The target is the bacterial endoribonuclease YbeY.

Target sequence: MAVLIKNSQRLMKLNRSAIARVTGELLASLKLDDRDLSILLVDDRKIAVMNRDFFGKDRPTNVISFSYLDGMPGEAVGDIIISVERADDEAREADIPFYERLFGLIVHGLVHIMGYDHVKGASEARKMRYREKKLMGLVLEHPVFRALVE

Starting minibinder: MSKKFDKLFQLLRGEVKEILKENPHIDDPDEVYDLLVERLKEKGLFSDDPSFLPAARFAVSYLYIMFFK

Structure prediction before any mutation:
């Protein structure tokens, strides 16, 4: 299993090894630690282009994810693209640490990779929120995460 | 995210990786893109959907950044 993180923005310096370690433990909790995950960190401009190109939505978003959960063995389990610029803005607006918001977006992407789709109704939406809360609990208690925000 | 976009990106991701594996000396993403379009046409996987070509160009850029740069 490998969490591959690529920083394709210059607005913020990021601790990629810490992000990979915490995210790897999230994958292990989902029993996906034998799969690879790729995370691309971009700015608002880049993610808005991606959102338009793939989904026809002409506005920025904070996270895009692609799921390969039902793909062939040995393939990556997904790709997650995050605007760190949007994450930073949202963290400031909510008065929380940047890395708390960043991991919130990673968790959201992982839940989408697992196939918990809001469109399938209120019961599935509640399951998604429960799963996100459980994963975020693991993040908030993780000593590497705490070192990032303290 | 729609499952069709997941499958589209997964397809493009795999084809770009094969092209780069077969052509390790290429360092021009536009050349990789041209090969991708030809490869998809030969396999009957080319689509007239207007988002197809921009998605293919993004897949080339993404994989180049993630795995070769």
């Amino acid at each position: 299993m490998a969490v591959l993180i690529k920083n394709s923005q210059r607005l913020m310096k990021l601790n990629r090894s810490a992000i990979a370690r915490v995210t790897g433990e999230l994958l292990a909790s989902l029993k996906l630690d034998d799969r690879d995950l790729s995370i691309l960190l971009v700015d608002d401009r880049k993610i808005a282009v991606m959102n338009r190109d793939f989904f026809g939505k002409d506005r920025p978003t904070n996270v895009i994810s692609f799921s390969y959960l039902d793909g062939m063995p040995g393939e990556a389990v997904g790709d997650i693209i995050i605007s760190v610029e949007r994450a930073d803005d949202e963290a400031r607006e909510a008065d929380i640490p940047f890395y708390e918001r960043l991991f919130g977006l990673i968790v959201h992407g992982l839940v989408h990779i697992m196939g918990y789709d809001h469109v399938k109704g209120a019961s599935e939406a509640r399951k998604m929120r429960y799963r996100e809360k459980k994963l975020m609990g693991l993040v908030l208690e993780h000593p590497v995460f705490r070192a990032l925000v303290e | 995210m729609s499952k069709k976009f997941d499958k589209l990106f997964q397809l493009l991701r795999g084809e770009v990786k094969e092209i780069l594996k077969e052509n390790p000396h290429i360092d021009d993403p536009d050349e990789v893109y041209d090969l991708l379009v030809e490869r998809l046409k030969e396999k009957g996987l080319f689509s007239d959907d207007p988002s197809f070509l921009p998605a293919a160009r993004f897949a080339v850029s993404y994989l180049y950044i993630m795995f070769f740069k």

All structures and outcomes here are computational: a model's predictions, not an assay, decide how each design is judged.

## Design 1: positions 1 and 13

With p.Met1Ile and p.Arg13Gln in the binder, predicted binding is reduced, so the starting sequence remains the reference, the best design so far. There, Met1 rests against the target's Phe55 and Ile64, while Arg13, in the first helix, touches target Tyr68 and forms a salt bridge with Asp79. Neutral glutamine cannot supply that charge pairing. This may matter, but the new design has no reliable pose, and neither replacement is tested alone.

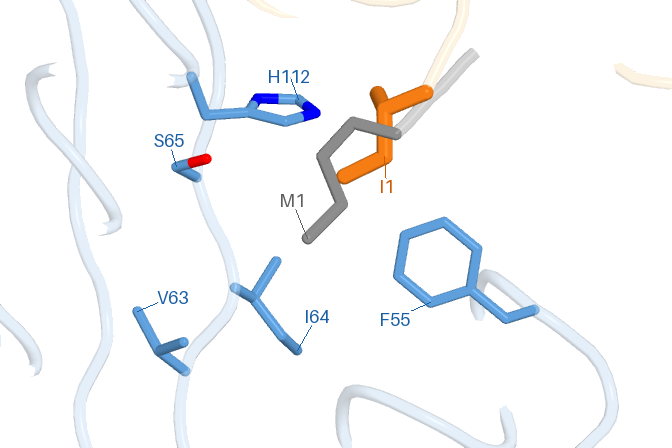
Binder p.Met1Ile, old side chain in gray and new in orange, with target residues including Phe55, Ile64 and His112 in blue. In every panel, a dashed line is a polar contact in that particular model; the text counts only contacts that most of the models share.

## Design 2: positions 1 and 62

The pair p.Met1Glu and p.Tyr62Arg is predicted to be very harmful and is discarded. Tyr62, in the binder's third helix, lies against the target's Leu40 and hydrogen-bonds to Asp79. The new contacts are too uncertain to read. Both replacements introduce charge where the old residue touches hydrophobic side chains, a possible source of the loss.

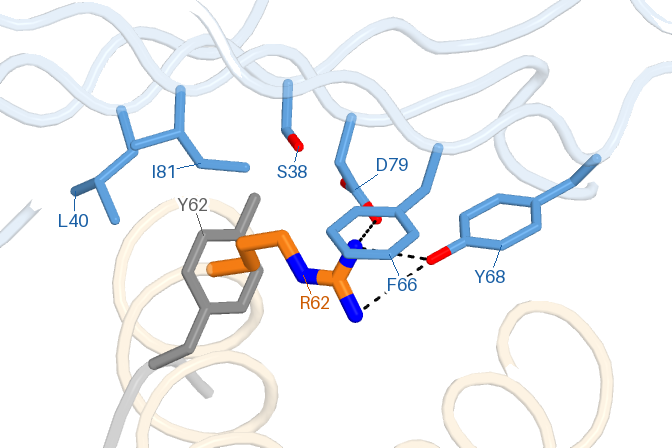
Binder p.Tyr62Arg with target Leu40, Asp79 and Ile81.

## Design 3: positions 6 and 55

Combining p.Asp6Met with p.Ala55Lys is strongly disfavored by the calculation, and the reference stands. Binder Asp6 touches the target's Phe66 and Ser67 and hydrogen-bonds to the Ser67 backbone; binder Ala55 sits against target Phe54. Methionine lacks the carboxylate for that bond, and lysine may crowd the aromatic ring. Without a dependable pose, both explanations remain conjecture.

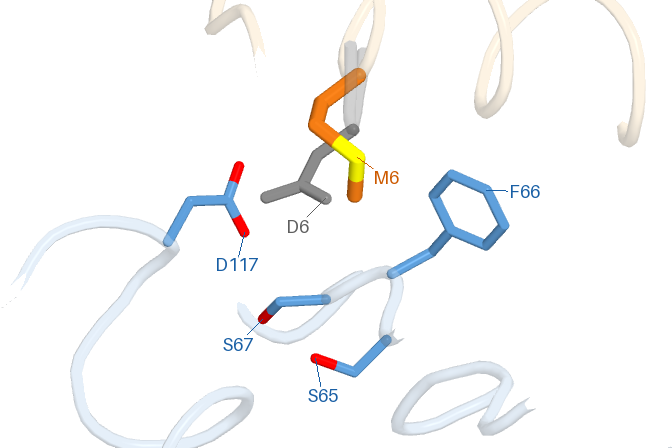
Binder p.Asp6Met with target Ser65, Phe66, Ser67 and Asp117.

## Design 4: positions 5 and 59

Predicted binding is improved by p.Phe5Glu with p.Ala59Met, and this design becomes the reference. Binder Phe5 lies against the target's Phe54 and Phe55, whereas Glu5 only grazes Phe54. Binder Met59 just reaches target Tyr68, where alanine has no consistent contact. Elsewhere, binder Asp6 gives up target Phe66 but gains a hydrogen bond to His112. The two replaced side chains do little to explain the gain, which may reflect a shift in how the binder sits.

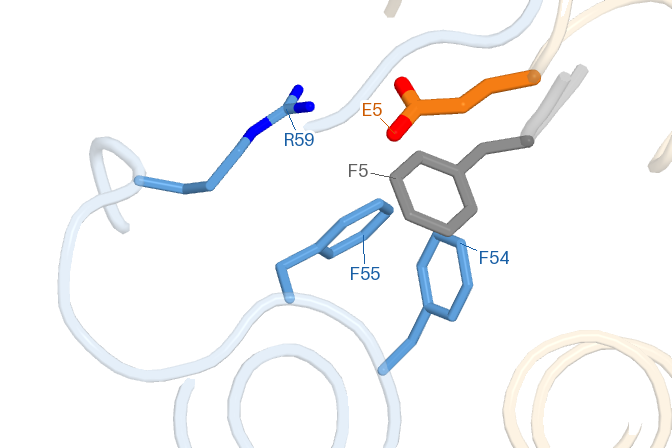
Binder p.Phe5Glu with target Phe54, Phe55 and Arg59.

## Design 5: position 9

On its own, p.Phe9Ala is predicted to stabilize the complex, and it is carried forward. In the reference, binder Phe9 meets the target's Phe54 and Phe66. The much smaller alanine touches both, and Tyr68 as well. Binder Met1 also gains contact with target Ser65 and His112, and binder Glu5 settles against Phe54. A plausible reading is that removing the ring lets the first helix approach this aromatic surface more closely.

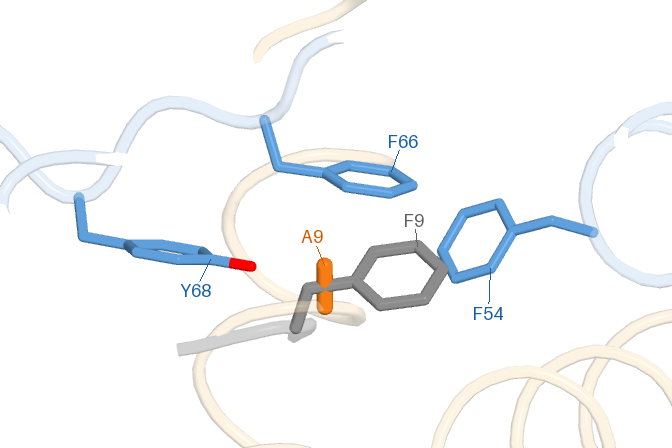
Binder p.Phe9Ala with target Phe54, Phe66 and Tyr68.

## Design 6: positions 9 and 69

The design carrying p.Ala9Ile and p.Lys69Arg is far inferior by the score and is dropped. Ile9 touches the same target aromatics as alanine, but binder Glu5 and Leu8 lose Phe54, as though the helix were pushed outward. At the binder's C-terminus, a backbone hydrogen bond to the target's Lys6 disappears, and Arg69 brings its positive charge close to that lysine. Crowding and repulsion could each contribute.

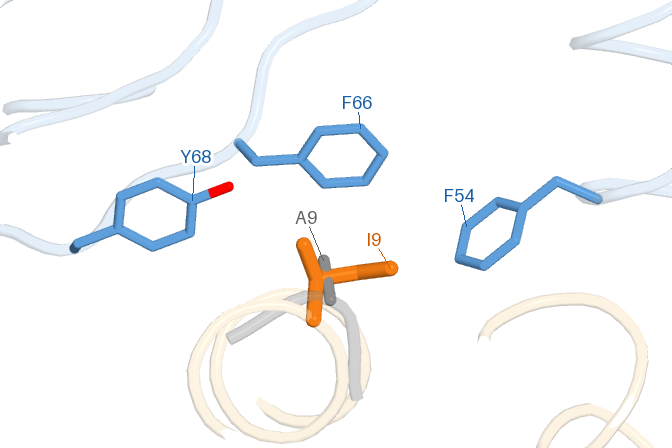
Binder p.Ala9Ile with target Phe54, Phe66 and Tyr68.

## Design 7: position 9

With p.Ala9Val alone, predicted binding is sharply reduced, so Ala9 stays. Valine keeps the contacts with target Phe54, Phe66 and Tyr68, yet binder Met1 loses Ser65, Leu8 loses Phe54, and Gln10 loses a hydrogen bond to Asp70. Valine and isoleucine both branch right next to the backbone, which probably suits this close approach poorly. A residue can keep all its own partners while its neighbors lose theirs.

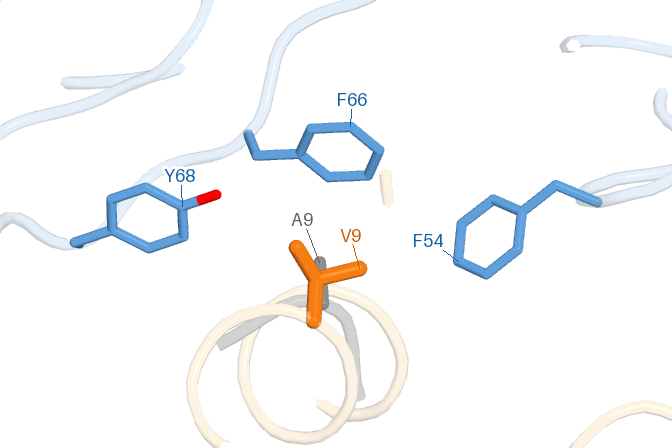
Binder p.Ala9Val with target Phe54, Phe66 and Tyr68.

## Design 8: position 66

The replacement p.Met66Gln is predicted to destabilize the complex greatly and is not retained. Binder Met66, in the third helix, spreads across the target's strands, touching Leu4, Ile5, Lys6, Ser38, Ile39 and Leu40. Glutamine keeps the Lys6 contact and hydrogen-bonds to the Ile39 backbone, while binder Ile65 loses Leu40. The side chains are similar in length, so the likely lesson is chemical: a polar amide compensates poorly for broad nonpolar packing here.

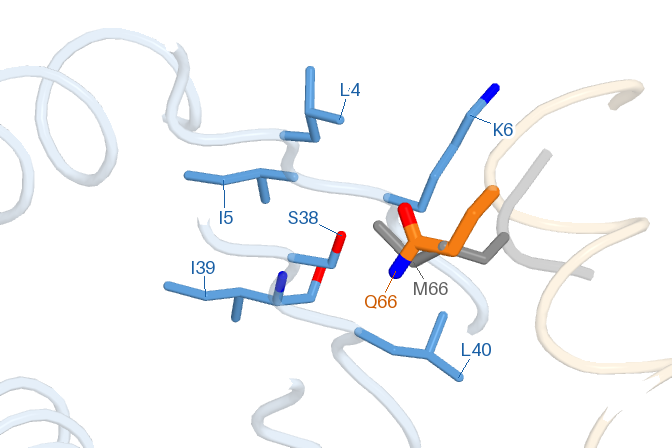
Binder p.Met66Gln with target Leu4, Lys6, Ile39 and Leu40.

## Design 9: positions 8 and 65

Predicted binding is essentially unchanged by p.Leu8Ile with p.Ile65Glu, and the reference is kept. Either residue at binder position 8 touches target Phe54. Glu65 preserves isoleucine's contact with target Leu40 and adds a salt bridge to Lys46, a hydrogen bond to Ser8 and a backbone hydrogen bond to Lys6. These additions bring no net gain, perhaps because polar groups must shed water to pair up, or because Ile8 offsets them.

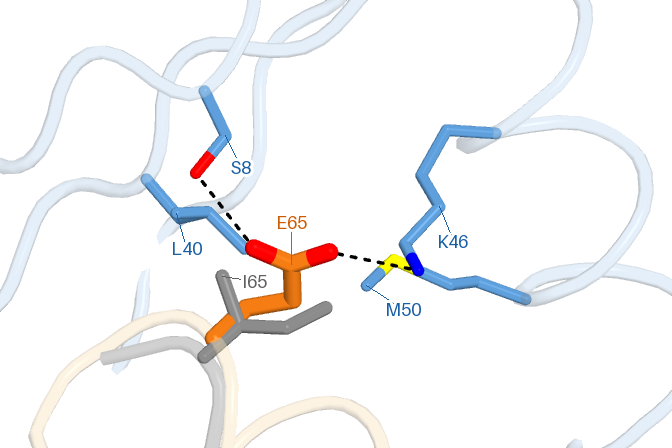
Binder p.Ile65Glu with target Ser8, Leu40 and Lys46.

## Design 10: positions 9 and 62

The calculation disfavors p.Ala9Asn with p.Tyr62Leu, and neither is adopted. Of alanine's aromatic partners on the target, Asn9 retains only Phe66, and binder Met1 and Glu5 lose contacts too. Leu62 still touches target Leu40, Asp79 and Ile81 and adds Met50, but cannot make tyrosine's hydrogen bond to Asp79. Either the looser first helix or the missing bond could account for the decline.

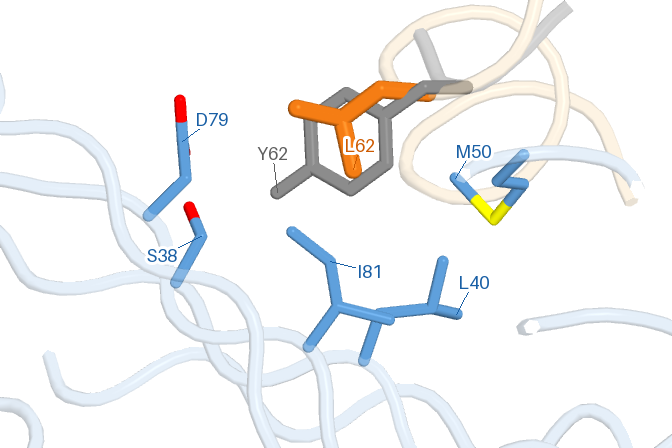
Binder p.Tyr62Leu with target Leu40, Met50, Asp79 and Ile81.

## Design 11: positions 62 and 65

Together, p.Tyr62Arg and p.Ile65Leu are predicted to be highly harmful, leaving the reference in place. Binder Arg62 keeps tyrosine's packing partners, forms a salt bridge with target Asp79 and hydrogen-bonds to Ser38. However, Leu65 merely brushes target Leu40 and nearby residues, binder Arg13 loses its packing against Asp79, and binder Met66 loses Ile39. The two arginines may compete for one carboxylate, although the leucine could also be responsible.

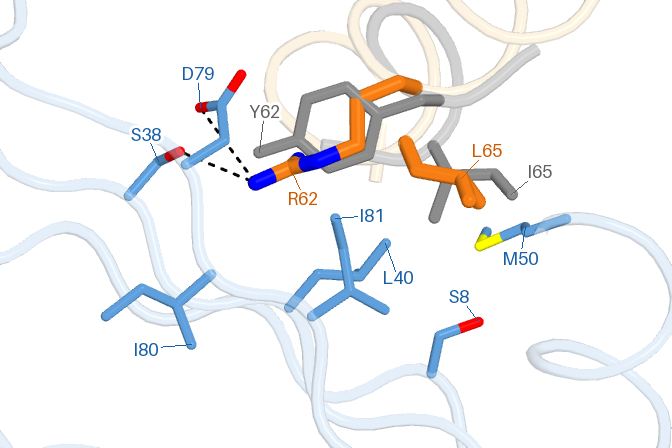
Binder p.Tyr62Arg and p.Ile65Leu with target Ser38, Leu40, Met50 and Asp79.

## Design 12: positions 10 and 58

Introducing p.Gln10Asp and p.Phe58His greatly reduces predicted binding, and the design is set aside with no trustworthy pose. In the reference, binder Gln10 touches target Tyr68 and hydrogen-bonds to Asp70, so an aspartate here could face a like charge. Binder Phe58, in the third helix, sits among the target's Met50, Phe54, Phe66 and Ile81. This hydrophobic patch probably suits the smaller, more polar histidine less well.

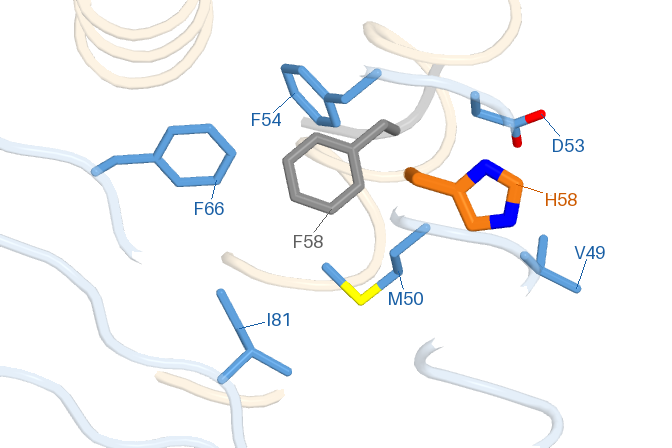
Binder p.Phe58His with target Met50, Phe54, Phe66 and Ile81.

## Design 13: positions 6 and 62

With p.Asp6Ser and p.Tyr62His, the design is much inferior by the score and goes no further. Binder Ser6 still hydrogen-bonds to the target's Ser67 backbone but loses the bond to His112, and binder Met1 and Ala9 also shed contacts. His62 reproduces tyrosine's contacts, including the hydrogen bond to target Asp79. The visible losses point toward position 6, though the pair cannot establish that.

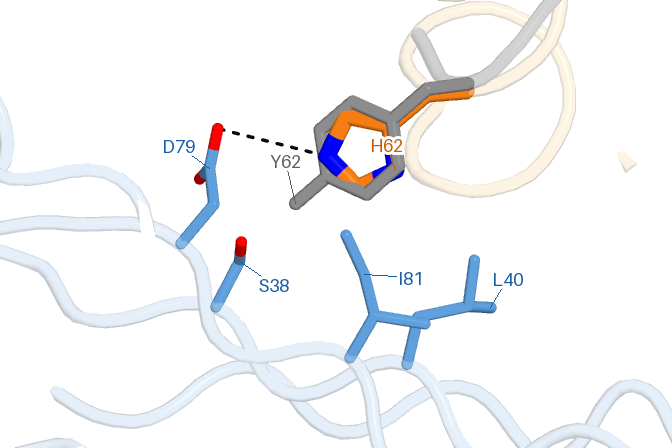
Binder p.Tyr62His with target Leu40, Asp79 and Ile81.

## Design 14: positions 58 and 65

The combination of p.Phe58Tyr and p.Ile65Ala is predicted to destabilize the complex, so the reference holds. Binder Tyr58 keeps the target's Met50, Phe54 and Phe66 but loses Ile81. Ala65 makes only glancing contact with target Lys6 and Leu40, where isoleucine rests on Leu40. A hydroxyl in a nonpolar patch and a shortened side chain may each weaken the third helix's packing.

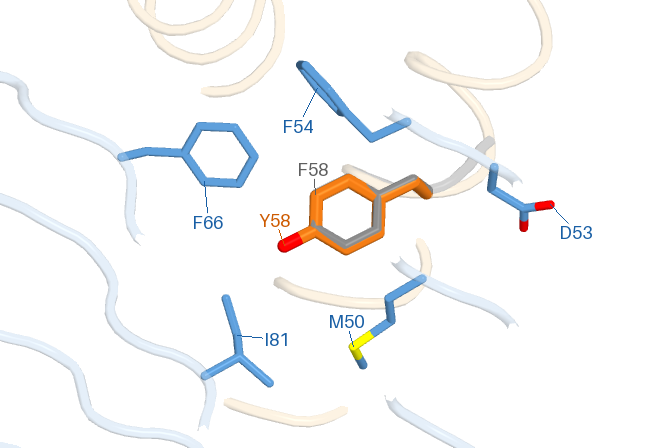
Binder p.Phe58Tyr with target Met50, Phe54, Phe66 and Ile81.

## Design 15: positions 1 and 14

The calculation favors p.Met1Gln with p.Gly14Arg, making this the new reference. Binder Gln1 keeps methionine's contacts with target Phe55 and His112, loses Ile64 and hydrogen-bonds to the Ser65 backbone. Gly14 has no stable target contact, whereas Arg14 reaches the target's Glu75 in a salt bridge. Arginine also generally supports a helix better than glycine does. Any of these effects could contribute.

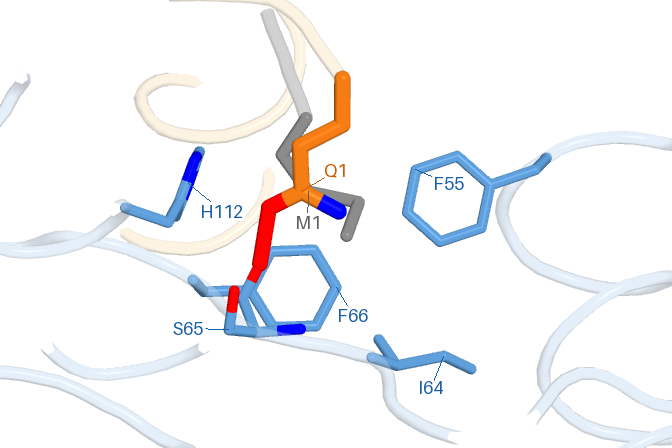
Binder p.Met1Gln with target Phe55, Ile64, Ser65 and His112.

## Design 16: position 1

The replacement p.Gln1Gly is predicted to be harmless but no advance, so Gln1 remains. Glycine gives up the packing against target Phe55 and His112, while its backbone hydrogen-bonds to Ser65 and His112. The binder's N-terminus apparently manages without a side chain. This hints that Arg14 matters more to the preceding gain, although it is never tested alone.

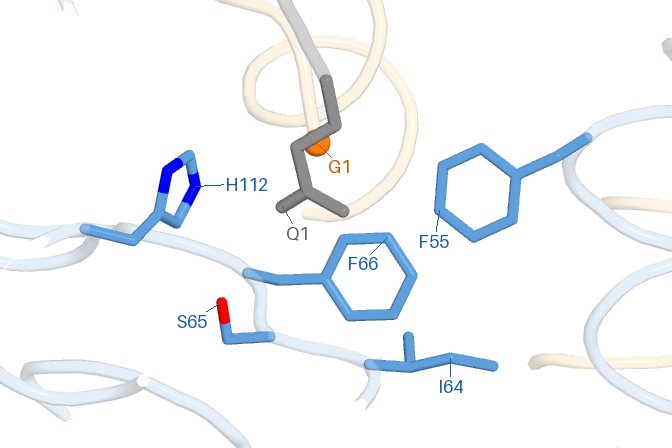
Binder p.Gln1Gly with target Phe55, Ser65 and His112.

## Design 17: positions 54 and 69

The pair p.Pro54Gly and p.Lys69Gln is predicted to be helpful, and both are carried forward. Binder Pro54 presses on target Asp53; Gly54 only skims Asp53 and Phe54, but neighboring binder Ala55 gains a backbone-to-backbone hydrogen bond with Asp53. Removing the proline ring may allow that approach. Gln69 preserves the backbone hydrogen bond to target Lys6 while removing a positive charge near it, which may also help.

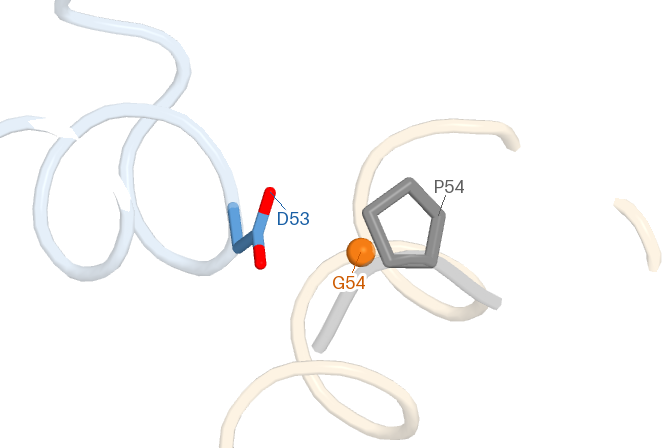
Binder p.Pro54Gly with target Asp53.

## Design 18: positions 6 and 58

Predicted binding is reduced when p.Asp6Glu accompanies p.Phe58Tyr, and both are left behind. Binder Glu6 maintains the hydrogen bonds to the target's Ser67 backbone and His112 but loses Phe66. Tyr58 touches the same target residues as phenylalanine. Elsewhere, binder Lys7 loses a salt bridge with Asp70 and Leu8 loses Phe54. The longer acid may displace the first helix, but Tyr58, seen before in a disfavored pair, is also suspect.

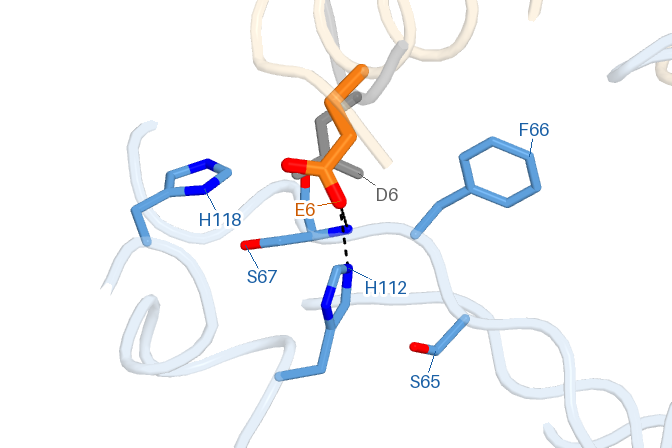
Binder p.Asp6Glu with target Phe66, Ser67 and His112.

## Design 19: positions 10 and 62

With p.Gln10Leu and p.Tyr62Asn, the design is superior by the score and replaces the reference. Binder Leu10 keeps target Tyr68 but gives up the hydrogen bond to Asp70. Asn62 retains the hydrogen bond to target Asp79 and touches Met50 instead of Leu40 and Ile81. Binder Phe58 gains Ile64 and Ile65 gains Lys46, while the Lys7 salt bridge and Ala55 backbone bond disappear. A smaller residue at 62 may let the third helix reseat, or leucine may suit Tyr68 better.

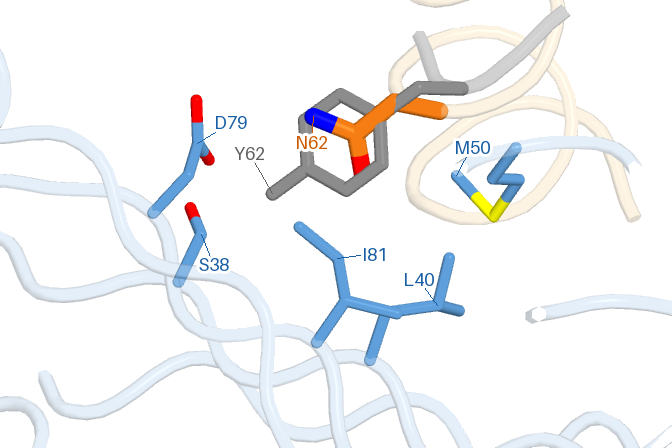
Binder p.Tyr62Asn with target Leu40, Met50, Asp79 and Ile81.

## What the predictions favor

Design 19 is the best overall, with a confidently modelled interface and predicted binding far better than at the start. It carries p.Met1Gln, p.Phe5Glu, p.Phe9Ala, p.Gln10Leu, p.Gly14Arg, p.Pro54Gly, p.Ala59Met, p.Tyr62Asn and p.Lys69Gln.

Final sequence: QSKKEDKLALLLRREVKEILKENPHIDDPDEVYDLLVERLKEKGLFSDDPSFLGAARFMVSNLYIMFFQ

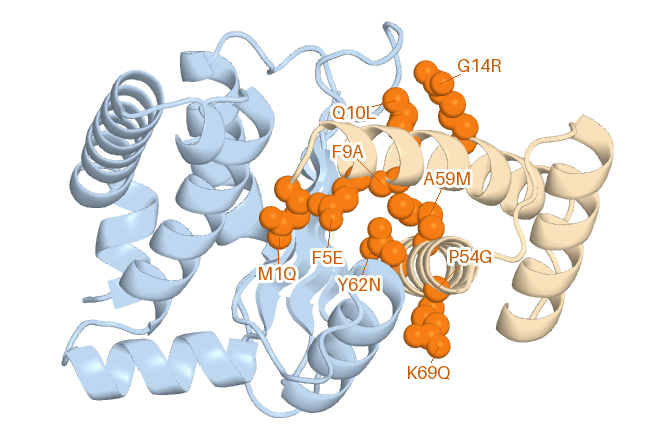
The final complex, with the target in pale blue, the binder in pale orange and side chains that differ from the start as orange spheres.

The clearest preferences come from single replacements. The predictions favor a very small side chain, alanine, at binder position 9 against the target's Phe54, Phe66 and Tyr68, and nonpolar methionine at 66 across the strands bearing Leu4 and Leu40. Position 1 tolerates glutamine or glycine.

Paired replacements give less certain guidance. They support Phe58 in the target's Met50–Phe54 patch, Asp6 at the Ser67 backbone, and Arg13 and Arg14 opposite Asp79 and Glu75. They also support leucine at 10 against Tyr68, isoleucine or possibly glutamate at 65 against Leu40, and neutral glutamine at 69 near Lys6. At 62 the best design uses a compact hydrogen-bonding residue toward Asp79, though that bond alone does not ensure a favorable prediction.

The calculation argues against bulk or branching at binder position 9 and a polar amide at 66, and more tentatively against polar rings at 58 and arginine at 62 or 69. Added hydrogen bonds and salt bridges do not reliably improve predicted binding, especially when the surrounding packing suffers.